A binder for this site has to satisfy two kinds of surface at once. Much of the patch is greasy and rewards close, water-excluding contact, but a positively charged side chain and a polar amide sit at its edge, and both lose their contact with water when a binder covers them. The binder must therefore bring oily side chains to the middle and suitable polar or charged partners to the rim.

The target is a Tlde1 domain-containing protein from bacteria, and the binder is a nanobody, a single antibody domain that makes contact mainly through three loops, CDR1 to CDR3. All the structures here are modelled, and each effect on binding is a model's in silico judgement of the interface, not a measurement.

Target sequence: MAWEYDQSSGVIRLNGAYMGQGYAGTGGGRDNPDMEDREDVGPILRGTYDIGTSYRHSSLGPAVMNLDPVGHNAHGRTLFRIHGNNARDDASEGCIVLPPNVRRLIAGSADRRLEVVR

Starting nanobody: QVQLQESGGGLVQAGGSLRLSCAASGNILRIIFSGWYRQAPGKEREFVASIFDDGTILYADSVKGRFTISRDNAKNTVYLQMNSLKPEDTAVYYCAVVLRSSSRGGKLSLYWGQGTQVTVSS

The predicted pose of the binder on its target:
Amino acid sequence: MAWEYDQSSGVIRLNGAYMGQGYAGTGGGRDNPDMEDREDVGPILRGTYDIGTSYRHSSLGPAVMNLDPVGHNAHGRTLFRIHGNNARDDASEGCIVLPPNVRRLIAGSADRRLEVVR
Amino acid sequence: QVQLQESGGGLVQAGGSLRLSCAASGNILRIIFSGWYRQAPGKEREFVASIFDDGTILYADSVKGRFTISRDNAKNTVYLQMNSLKPEDTAVYYCAVVLRSSSRGGKLSLYWGQGTQVTVSS
Repeated sequence: MAWEYDQSSGVIRLNGAYMGQGYAGTGGGRDNPDMEDREDVGPILRGTYDIGTSYRHSSLGPAVMNLDPVGHNAHGRTLFRIHGNNARDDASEGCIVLPPNVRRLIAGSADRRLEVVR
Repeated sequence: QVQLQESGGGLVQAGGSLRLSCAASGNILRIIFSGWYRQAPGKEREFVASIFDDGTILYADSVKGRFTISRDNAKNTVYLQMNSLKPEDTAVYYCAVVLRSSSRGGKLSLYWGQGTQVTVSS
């Protein structure tokens, strides 16, 4: 039983059920799995992550959750989180940006495993 | 234990209407998300419509303007009003609900109904 994030569509699912949509990455790397190895540009890399507890971040706002790699080192890319958008719609350099209601759903969920898929 | 009961499916001619209901019962503290999904023979289950506790509503493009999701929080029931039905809408319709239950220490869990058949004849 896990959360699943699609690098291309930005769709987030719980046990196969569509729950919402966001984005990850910036510029040509936004929602582009072929650029997942490009630091600060491509989306969060494919693989398994543990979803951390929700917190308020000083610059990223409420309902932020850290994503910790499981069984991989994300090819040296670090500091992946789930967090909210900004007014310019350009809040990600690799992190998963999701709407507040979806982040609240994840934060309260008993399921604390995320699979990032192509 | 939480249980979901779907109703309202059946056979209808193209252009007709049906109203689906999904009633949640059991030790429910709060419903956060309710959604409708459908699965046609030989196809994967697809999203139809959803409503969050904050009132946010989403529809699949294929049903926008024809289907309306709504809820009655006092009855823990979500509805799908399906108008202008097409043969392509033929599927088993499932409700899914994400809720907090007292039996789970207040954590959110996903529950599914057993499905209700909708058949739209030409």

Residues are numbered sequentially along each chain, not by an antibody scheme. On the target, L14, A17, Y18 and M19 lie on strands, while N101, V102, R104, L105 and G108 belong to helices; N15, S109 and A110 are in loops. In the starting model, the binder's F33 and V98 cover target M19, F52 lies against target N101, and L110 reaches target L14. Binder D53 forms a salt bridge with target R104. The framework helps too: Y37 and W112 pack on target A17, and F47 on target Y18.

The starting nanobody is the first parent. Each variant is compared with the current parent and replaces it only if it is predicted to bind better.

**Variant 1: D53->S with D54->N**

Both edits fall in CDR2, at neighboring acidic residues. In the parent, D53 makes the salt bridge with target R104, while D54 only grazes target N101 and R104. The pair is predicted to be damaging, and the parent stays. S53 has no lasting contact with the target, though N54 gains a hydrogen bond to target N101 and binder Y37 now also packs on target Y18. A likely reason is charge: neither new side chain carries the negative charge that can pair with target R104.

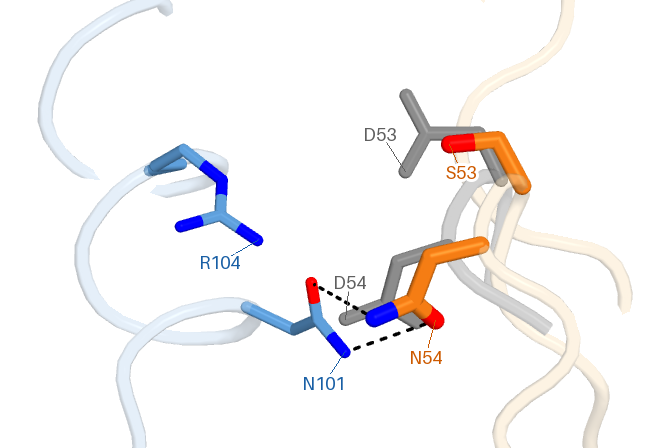
Close-up of D53->S and D54->N near target N101 and R104, with the old side chains in gray, the new ones in orange and the target's residues in blue. Throughout, dashed lines are the polar contacts of just the one model drawn; the discussion ignores those that don't recur across predictions.

**Variant 2: D53->Y with L110->Y**

Here a tyrosine replaces D53, the partner of target R104, and another replaces L110, the CDR3 residue that packs on target L14. This variant is predicted to bind much worse, so the parent is kept. The model does not place either tyrosine reliably, so their new contacts cannot be read. The edits remove a charge and an oily side chain together, and the result cannot be assigned to one of them.

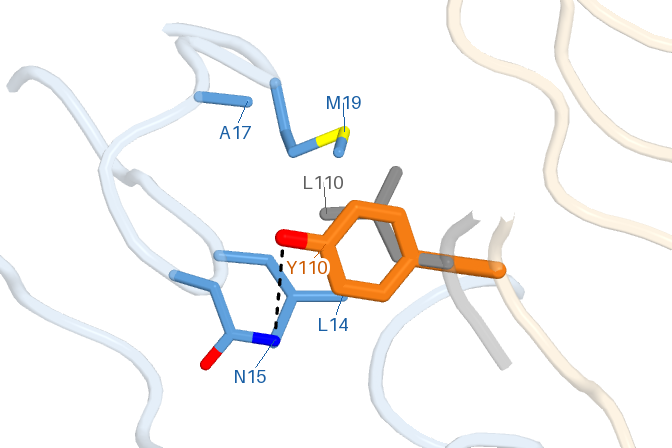
Close-up of L110->Y near target L14, N15, A17 and M19.

**Variant 3: R30->S with S103->E**

R30 sits in CDR1 and S103 in CDR3, and neither has a steady contact with the target in the parent. The edits swap a positive side chain for a small polar one and a small polar one for a negative one. The predicted effect is positive, and this variant becomes the parent. S30 and E103 still make no steady contact, so the contacts do not explain the gain, nor do they show which edit matters.

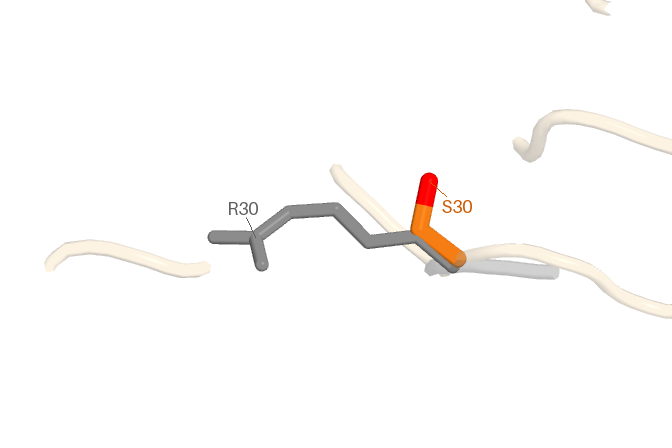
Close-up of R30->S, where no target residue is close enough to be drawn.

**Variant 4: L108->F with L110->V**

Both edits are in CDR3. L108 packs on target L105 and G108, and its backbone hydrogen-bonds with the backbones of target G108 and A110; L110 packs on target L14. The variant is less likely to bind, by the model, and is not carried forward. F108 keeps the packing but only the backbone bond with target G108. V110 loses target L14 and merely brushes N15, while binder I32 gains packing on target R104. Valine's shorter side chain may be too small to fill leucine's place, although the edit at 108 may contribute as well.

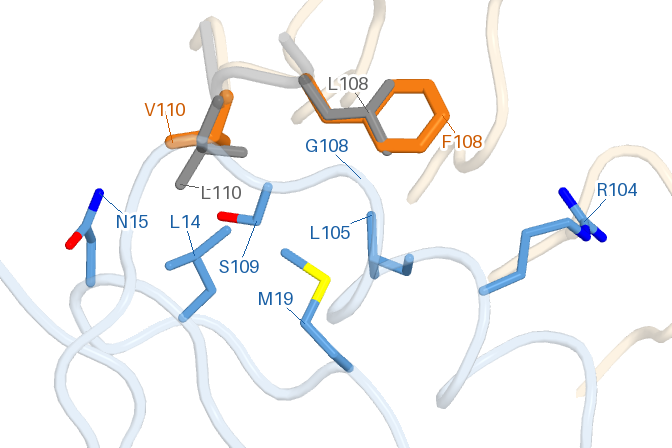
Close-up of L108->F and L110->V near target L14, N15, M19, R104, L105, G108 and S109.

**Variant 5: F52->S with K107->V**

In the current parent, F52 of CDR2 packs on target N101, V102 and L105, and K107 of CDR3 packs on target A110. Changing both is predicted to make binding worse, and the parent remains. S52 holds on to target N101, by packing and a hydrogen bond, but no longer reaches V102 or L105. V107 has only a slight contact with target A110, and the backbone bond between binder L108 and target A110 disappears. Binder D54 does gain a salt bridge with target R104. The loss of a large oily surface at position 52 plausibly contributes, but the two edits are not separated.

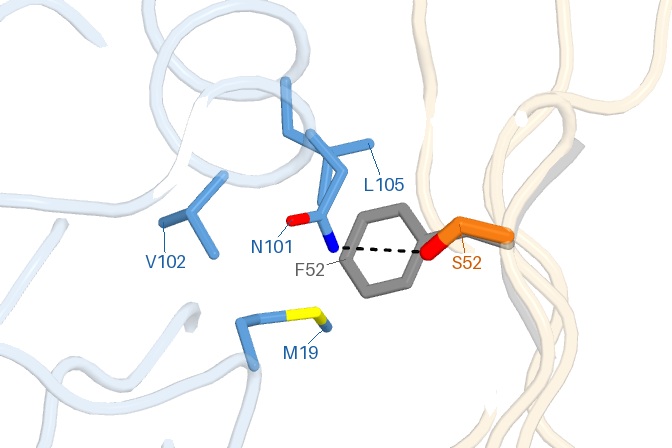
Close-up of F52->S near target M19, N101, V102 and L105.

**Variant 6: R100->S with K107->R**

These CDR3 edits affect two positively charged residues. R100 has only a marginal contact with target G108, while K107 packs on target A110. Together the edits are predicted to be tolerated, with no clear change, and the parent stays in place. S100 loses the marginal contact, and R107 still packs on target A110. Arginine, like lysine, is long and positively charged, which may be why it can stand in at 107.

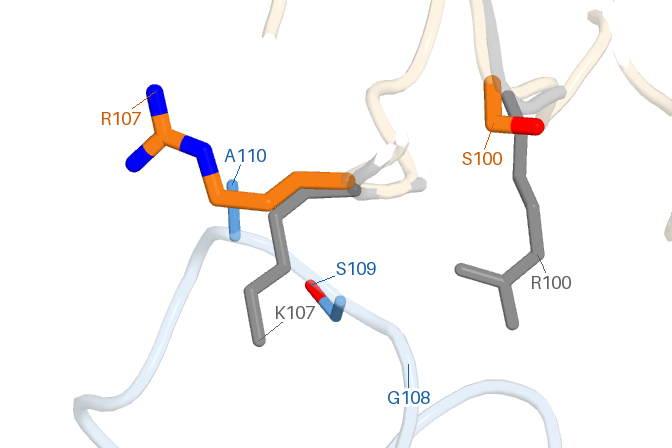
Close-up of R100->S and K107->R near target G108, S109 and A110.

**Variant 7: T56->P**

T56, in CDR2, hydrogen-bonds to target N101. Proline replaces it, as the only edit. The predicted effect is close to neutral, so the parent is retained. P56 touches target N101 only weakly, and the hydrogen bond is gone. Meanwhile binder D54 gains a salt bridge with target R104, which may offset the loss.

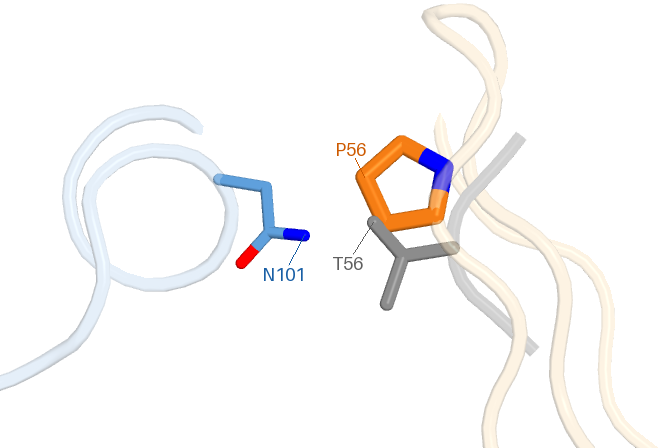
Close-up of T56->P near target N101.

**Variant 8: L110->T**

This single edit returns to the CDR3 leucine that packs on target L14, replacing it with the smaller, more polar threonine. It is predicted to be strongly damaging, and the parent is unchanged. T110 makes only slight contact with target L14, and the backbone bond between binder L108 and target A110 is lost. Because nothing else is edited, the predicted harm belongs to this substitution. Threonine probably offers too little oily surface to match target L14.

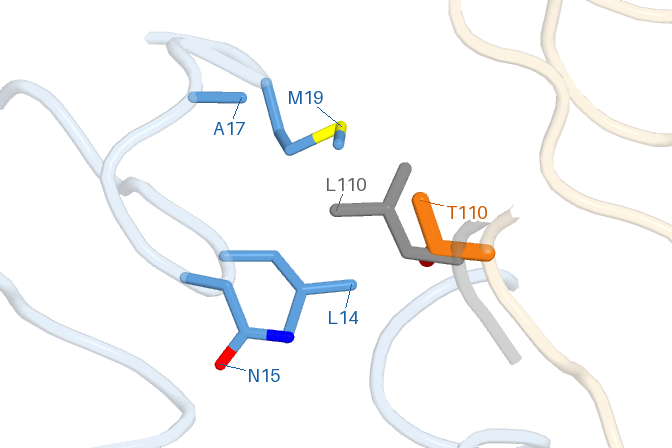
Close-up of L110->T near target L14, N15, A17 and M19.

**Variant 9: F52->I with V98->L**

F52 in CDR2 covers target N101, V102 and L105, while V98 in CDR3 packs on target M19 and L105. Both receive other oily side chains. The pair is predicted to bind worse than the parent, which is kept. I52 packs only on target N101, and L98 only on target L105. Binder L108 also loses its packing on target L105 and its backbone bond with target G108, although binder W112 gains a hydrogen bond to the backbone of target N15. Oiliness alone does not seem to preserve this packing, but the pair does not show which edit costs more.

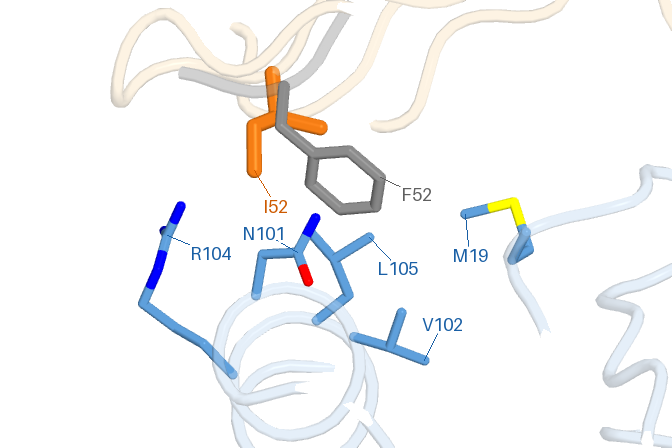
Close-up of F52->I near target M19, N101, V102, R104 and L105.

**Variant 10: F52->I**

The same CDR2 edit is now made alone, with V98 left as it is in the parent. The predicted effect is strongly negative, and the parent holds. I52 again keeps target N101 but loses V102 and L105, and the backbone bond between binder L108 and target A110 is absent. This isolates the cost of replacing F52: isoleucine is oily, but it lacks the broad aromatic ring that probably covers this surface. The contacts do not settle why the edit is predicted to fare worse alone than alongside V98->L.

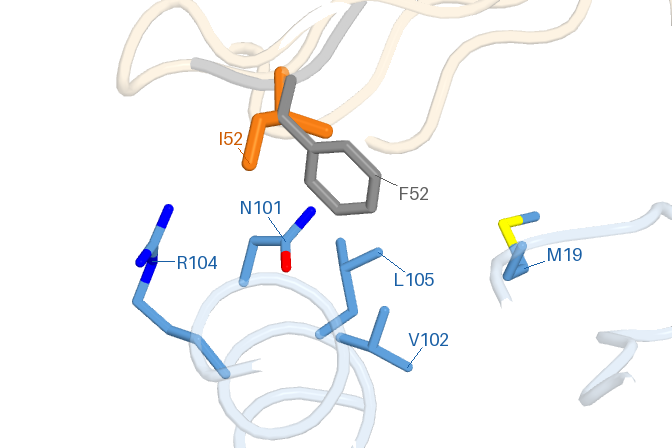
Close-up of F52->I, made alone, near target M19, N101, V102, R104 and L105.

**Variant 11: F33->I with V98->M**

F33 of CDR1 packs on target M19, and V98 of CDR3 packs on target M19 and L105. The edits exchange an aromatic ring for a branched chain, and a compact side chain for a longer one. By the model, this variant is far less likely to bind, and it is set aside. Neither new side chain is placed dependably, so no replacement contacts can be described. Both edits disturb the cover over target M19, which may matter, but their effects cannot be told apart.

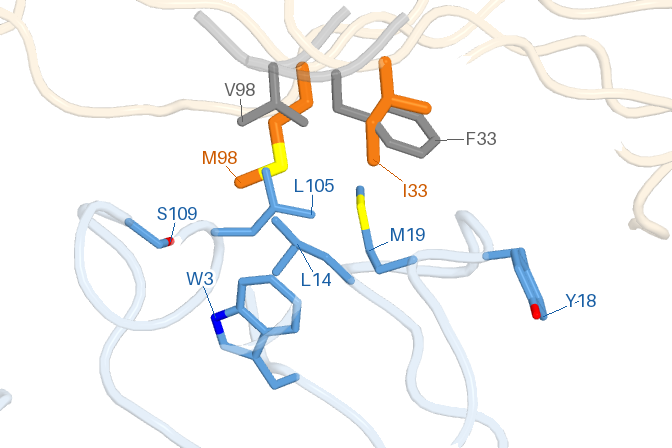
Close-up of F33->I and V98->M near target W3, L14, Y18, M19, L105 and S109.

**Variant 12: D53->V with L110->F**

D53 is the parent's salt-bridge partner for target R104, and L110 packs on target L14. One edit removes a charge, and the other enlarges an oily side chain. The combination is predicted to be about neutral, so the parent does not change. V53 makes no steady contact, but binder D54 takes over the salt bridge. F110 packs on target L14, N15, A17 and M19. Elsewhere, binder F52 loses target L105, V98 loses target M19, and L108 loses its backbone bond with target G108, while L108 gains packing on target S109 and W112 a hydrogen bond to the backbone of target N15. The gains and losses may roughly cancel.

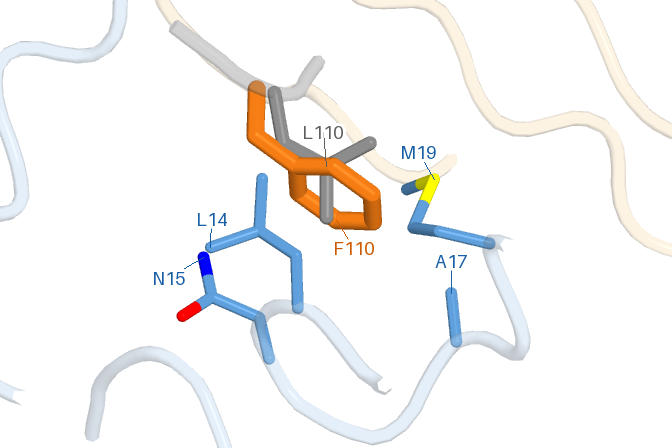
Close-up of L110->F near target L14, N15, A17 and M19.

**Variant 13: F33->H with R100->K**

Histidine replaces F33, which packs on target M19, and lysine replaces R100, which has only a glancing contact with target G108. The pair is predicted to be tolerated, with little change either way, and the parent is kept. H33 packs on target M19 and L105, whereas K100 has no steady contact. Histidine is also aromatic, which may explain how it preserves the packing.

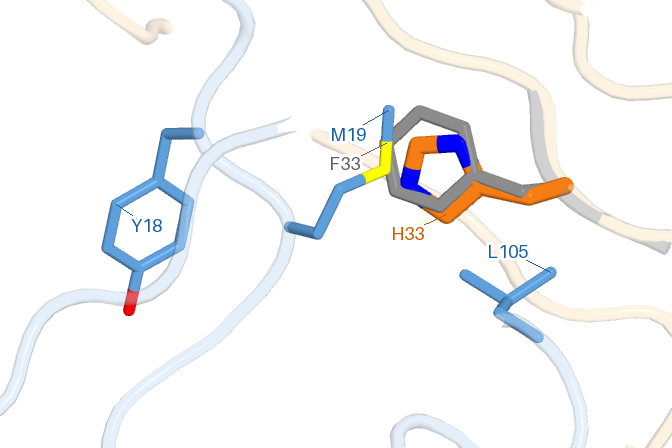
Close-up of F33->H near target Y18, M19 and L105.

**Variant 14: I32->V with T56->I**

I32 in CDR1 packs on target L105, and T56 in CDR2 hydrogen-bonds to target N101. The model sees no meaningful difference once both are changed, and the parent stands. V32 still packs on target L105, as might be expected of a similar oily side chain. I56 gives up the hydrogen bond and barely meets target N101.

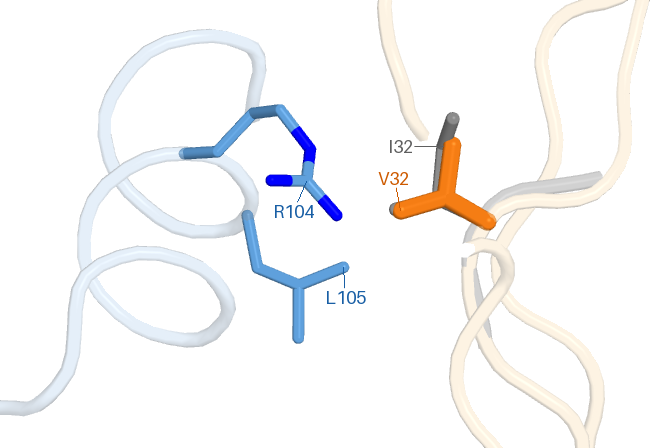
Close-up of I32->V near target R104 and L105.

**Variant 15: S109->V**

S109 of the binder, in CDR3, makes only slight contact with target A110. A valine there is the sole edit. It is predicted to be advantageous, and the variant becomes the new parent. V109 touches target A110 no more firmly than serine does, so the contacts explain little. An oily side chain may simply suit the neighboring alanine better than a polar one.

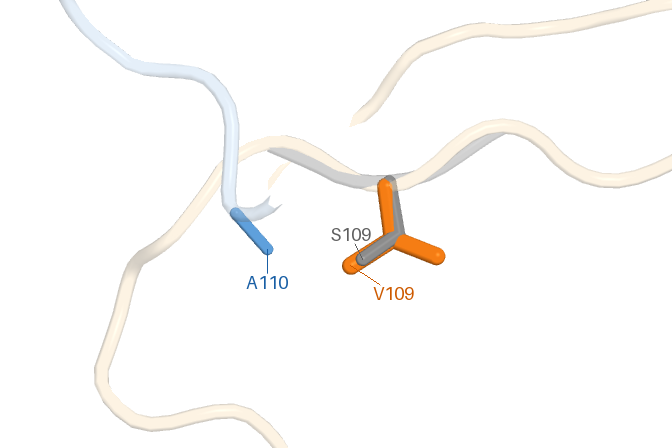
Close-up of S109->V near target A110.

**Variant 16: I32->N with L99->A**

I32 packs on target L105 from CDR1, while L99 in CDR3 has no steady target contact. The edits make one side chain polar and the other small. The result is predicted to bind better than the parent and takes its place. N32 retains only a faint contact with target L105, and A99 has none. The salt bridge to target R104 passes from binder D53 to D54, and binder L58 no longer packs on target Y18. These contacts do not account for the gain, and the two edits are not separated.

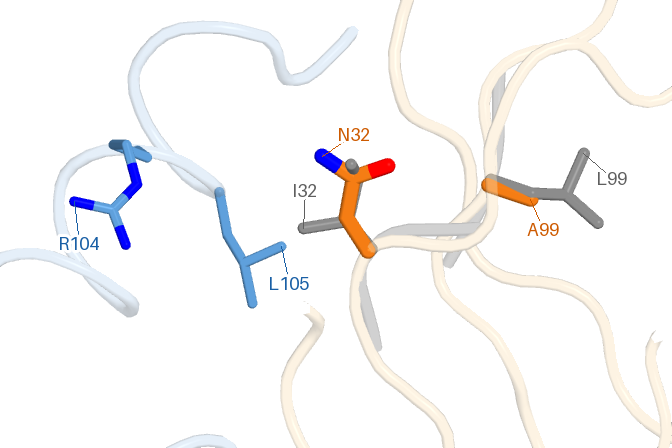
Close-up of I32->N and L99->A near target R104 and L105.

**The best design**

This last parent is the best design overall, and it is predicted to bind much better than the starting nanobody. It carries S30, N32, A99, E103 and V109. Its main contacts are largely those of the start, with D54 now paired with target R104.

Final sequence: QVQLQESGGGLVQAGGSLRLSCAASGNILSINFSGWYRQAPGKEREFVASIFDDGTILYADSVKGRFTISRDNAKNTVYLQMNSLKPEDTAVYYCAVVARSSERGGKLVLYWGQGTQVTVSS

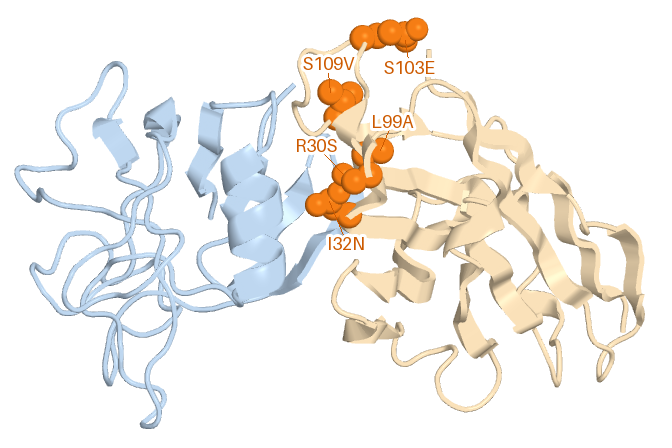
The whole final complex, with the target in pale blue, the binder in pale orange and the side chains that differ from the start shown as orange spheres.

**What this target wants from a binder**

The predictions favor an oily core with a negative charge at its edge. The clearest evidence is at F52 and L110, where single edits are strongly damaging. Position 52 wants a broad aromatic side chain across target N101, V102 and L105; isoleucine and serine both cover less. Position 110 wants a sizable oily side chain against target L14. Leucine serves well and phenylalanine is tolerated in a pair, while threonine is too polar or too small. Valine and tyrosine also appear in worse variants, though never alone.

At position 33, an aromatic ring over target M19 looks favorable, since histidine is tolerated in a pair while isoleucine appears in a strongly damaging one. V98 is best left alone: both larger replacements occur in worse variants, but always beside another edit. L108 also seems worth keeping for its packing and backbone bonds, though its one replacement was not tested alone.

Target R104 wants an acidic partner, and either D53 or D54 can provide it. The predictions advise against losing both. At position 107, a long, positively charged side chain keeps its contact with target A110. The hydrogen bond from T56 to target N101 appears dispensable.

Positions with weak or no contact can still matter. V109 is favored on its own, whereas the gains from S30 with E103, and from N32 with A99, belong to the pairs and remain unexplained by the contacts. The guidance is to protect the aromatic and oily core, keep one acid facing target R104, and look for improvements around the edge.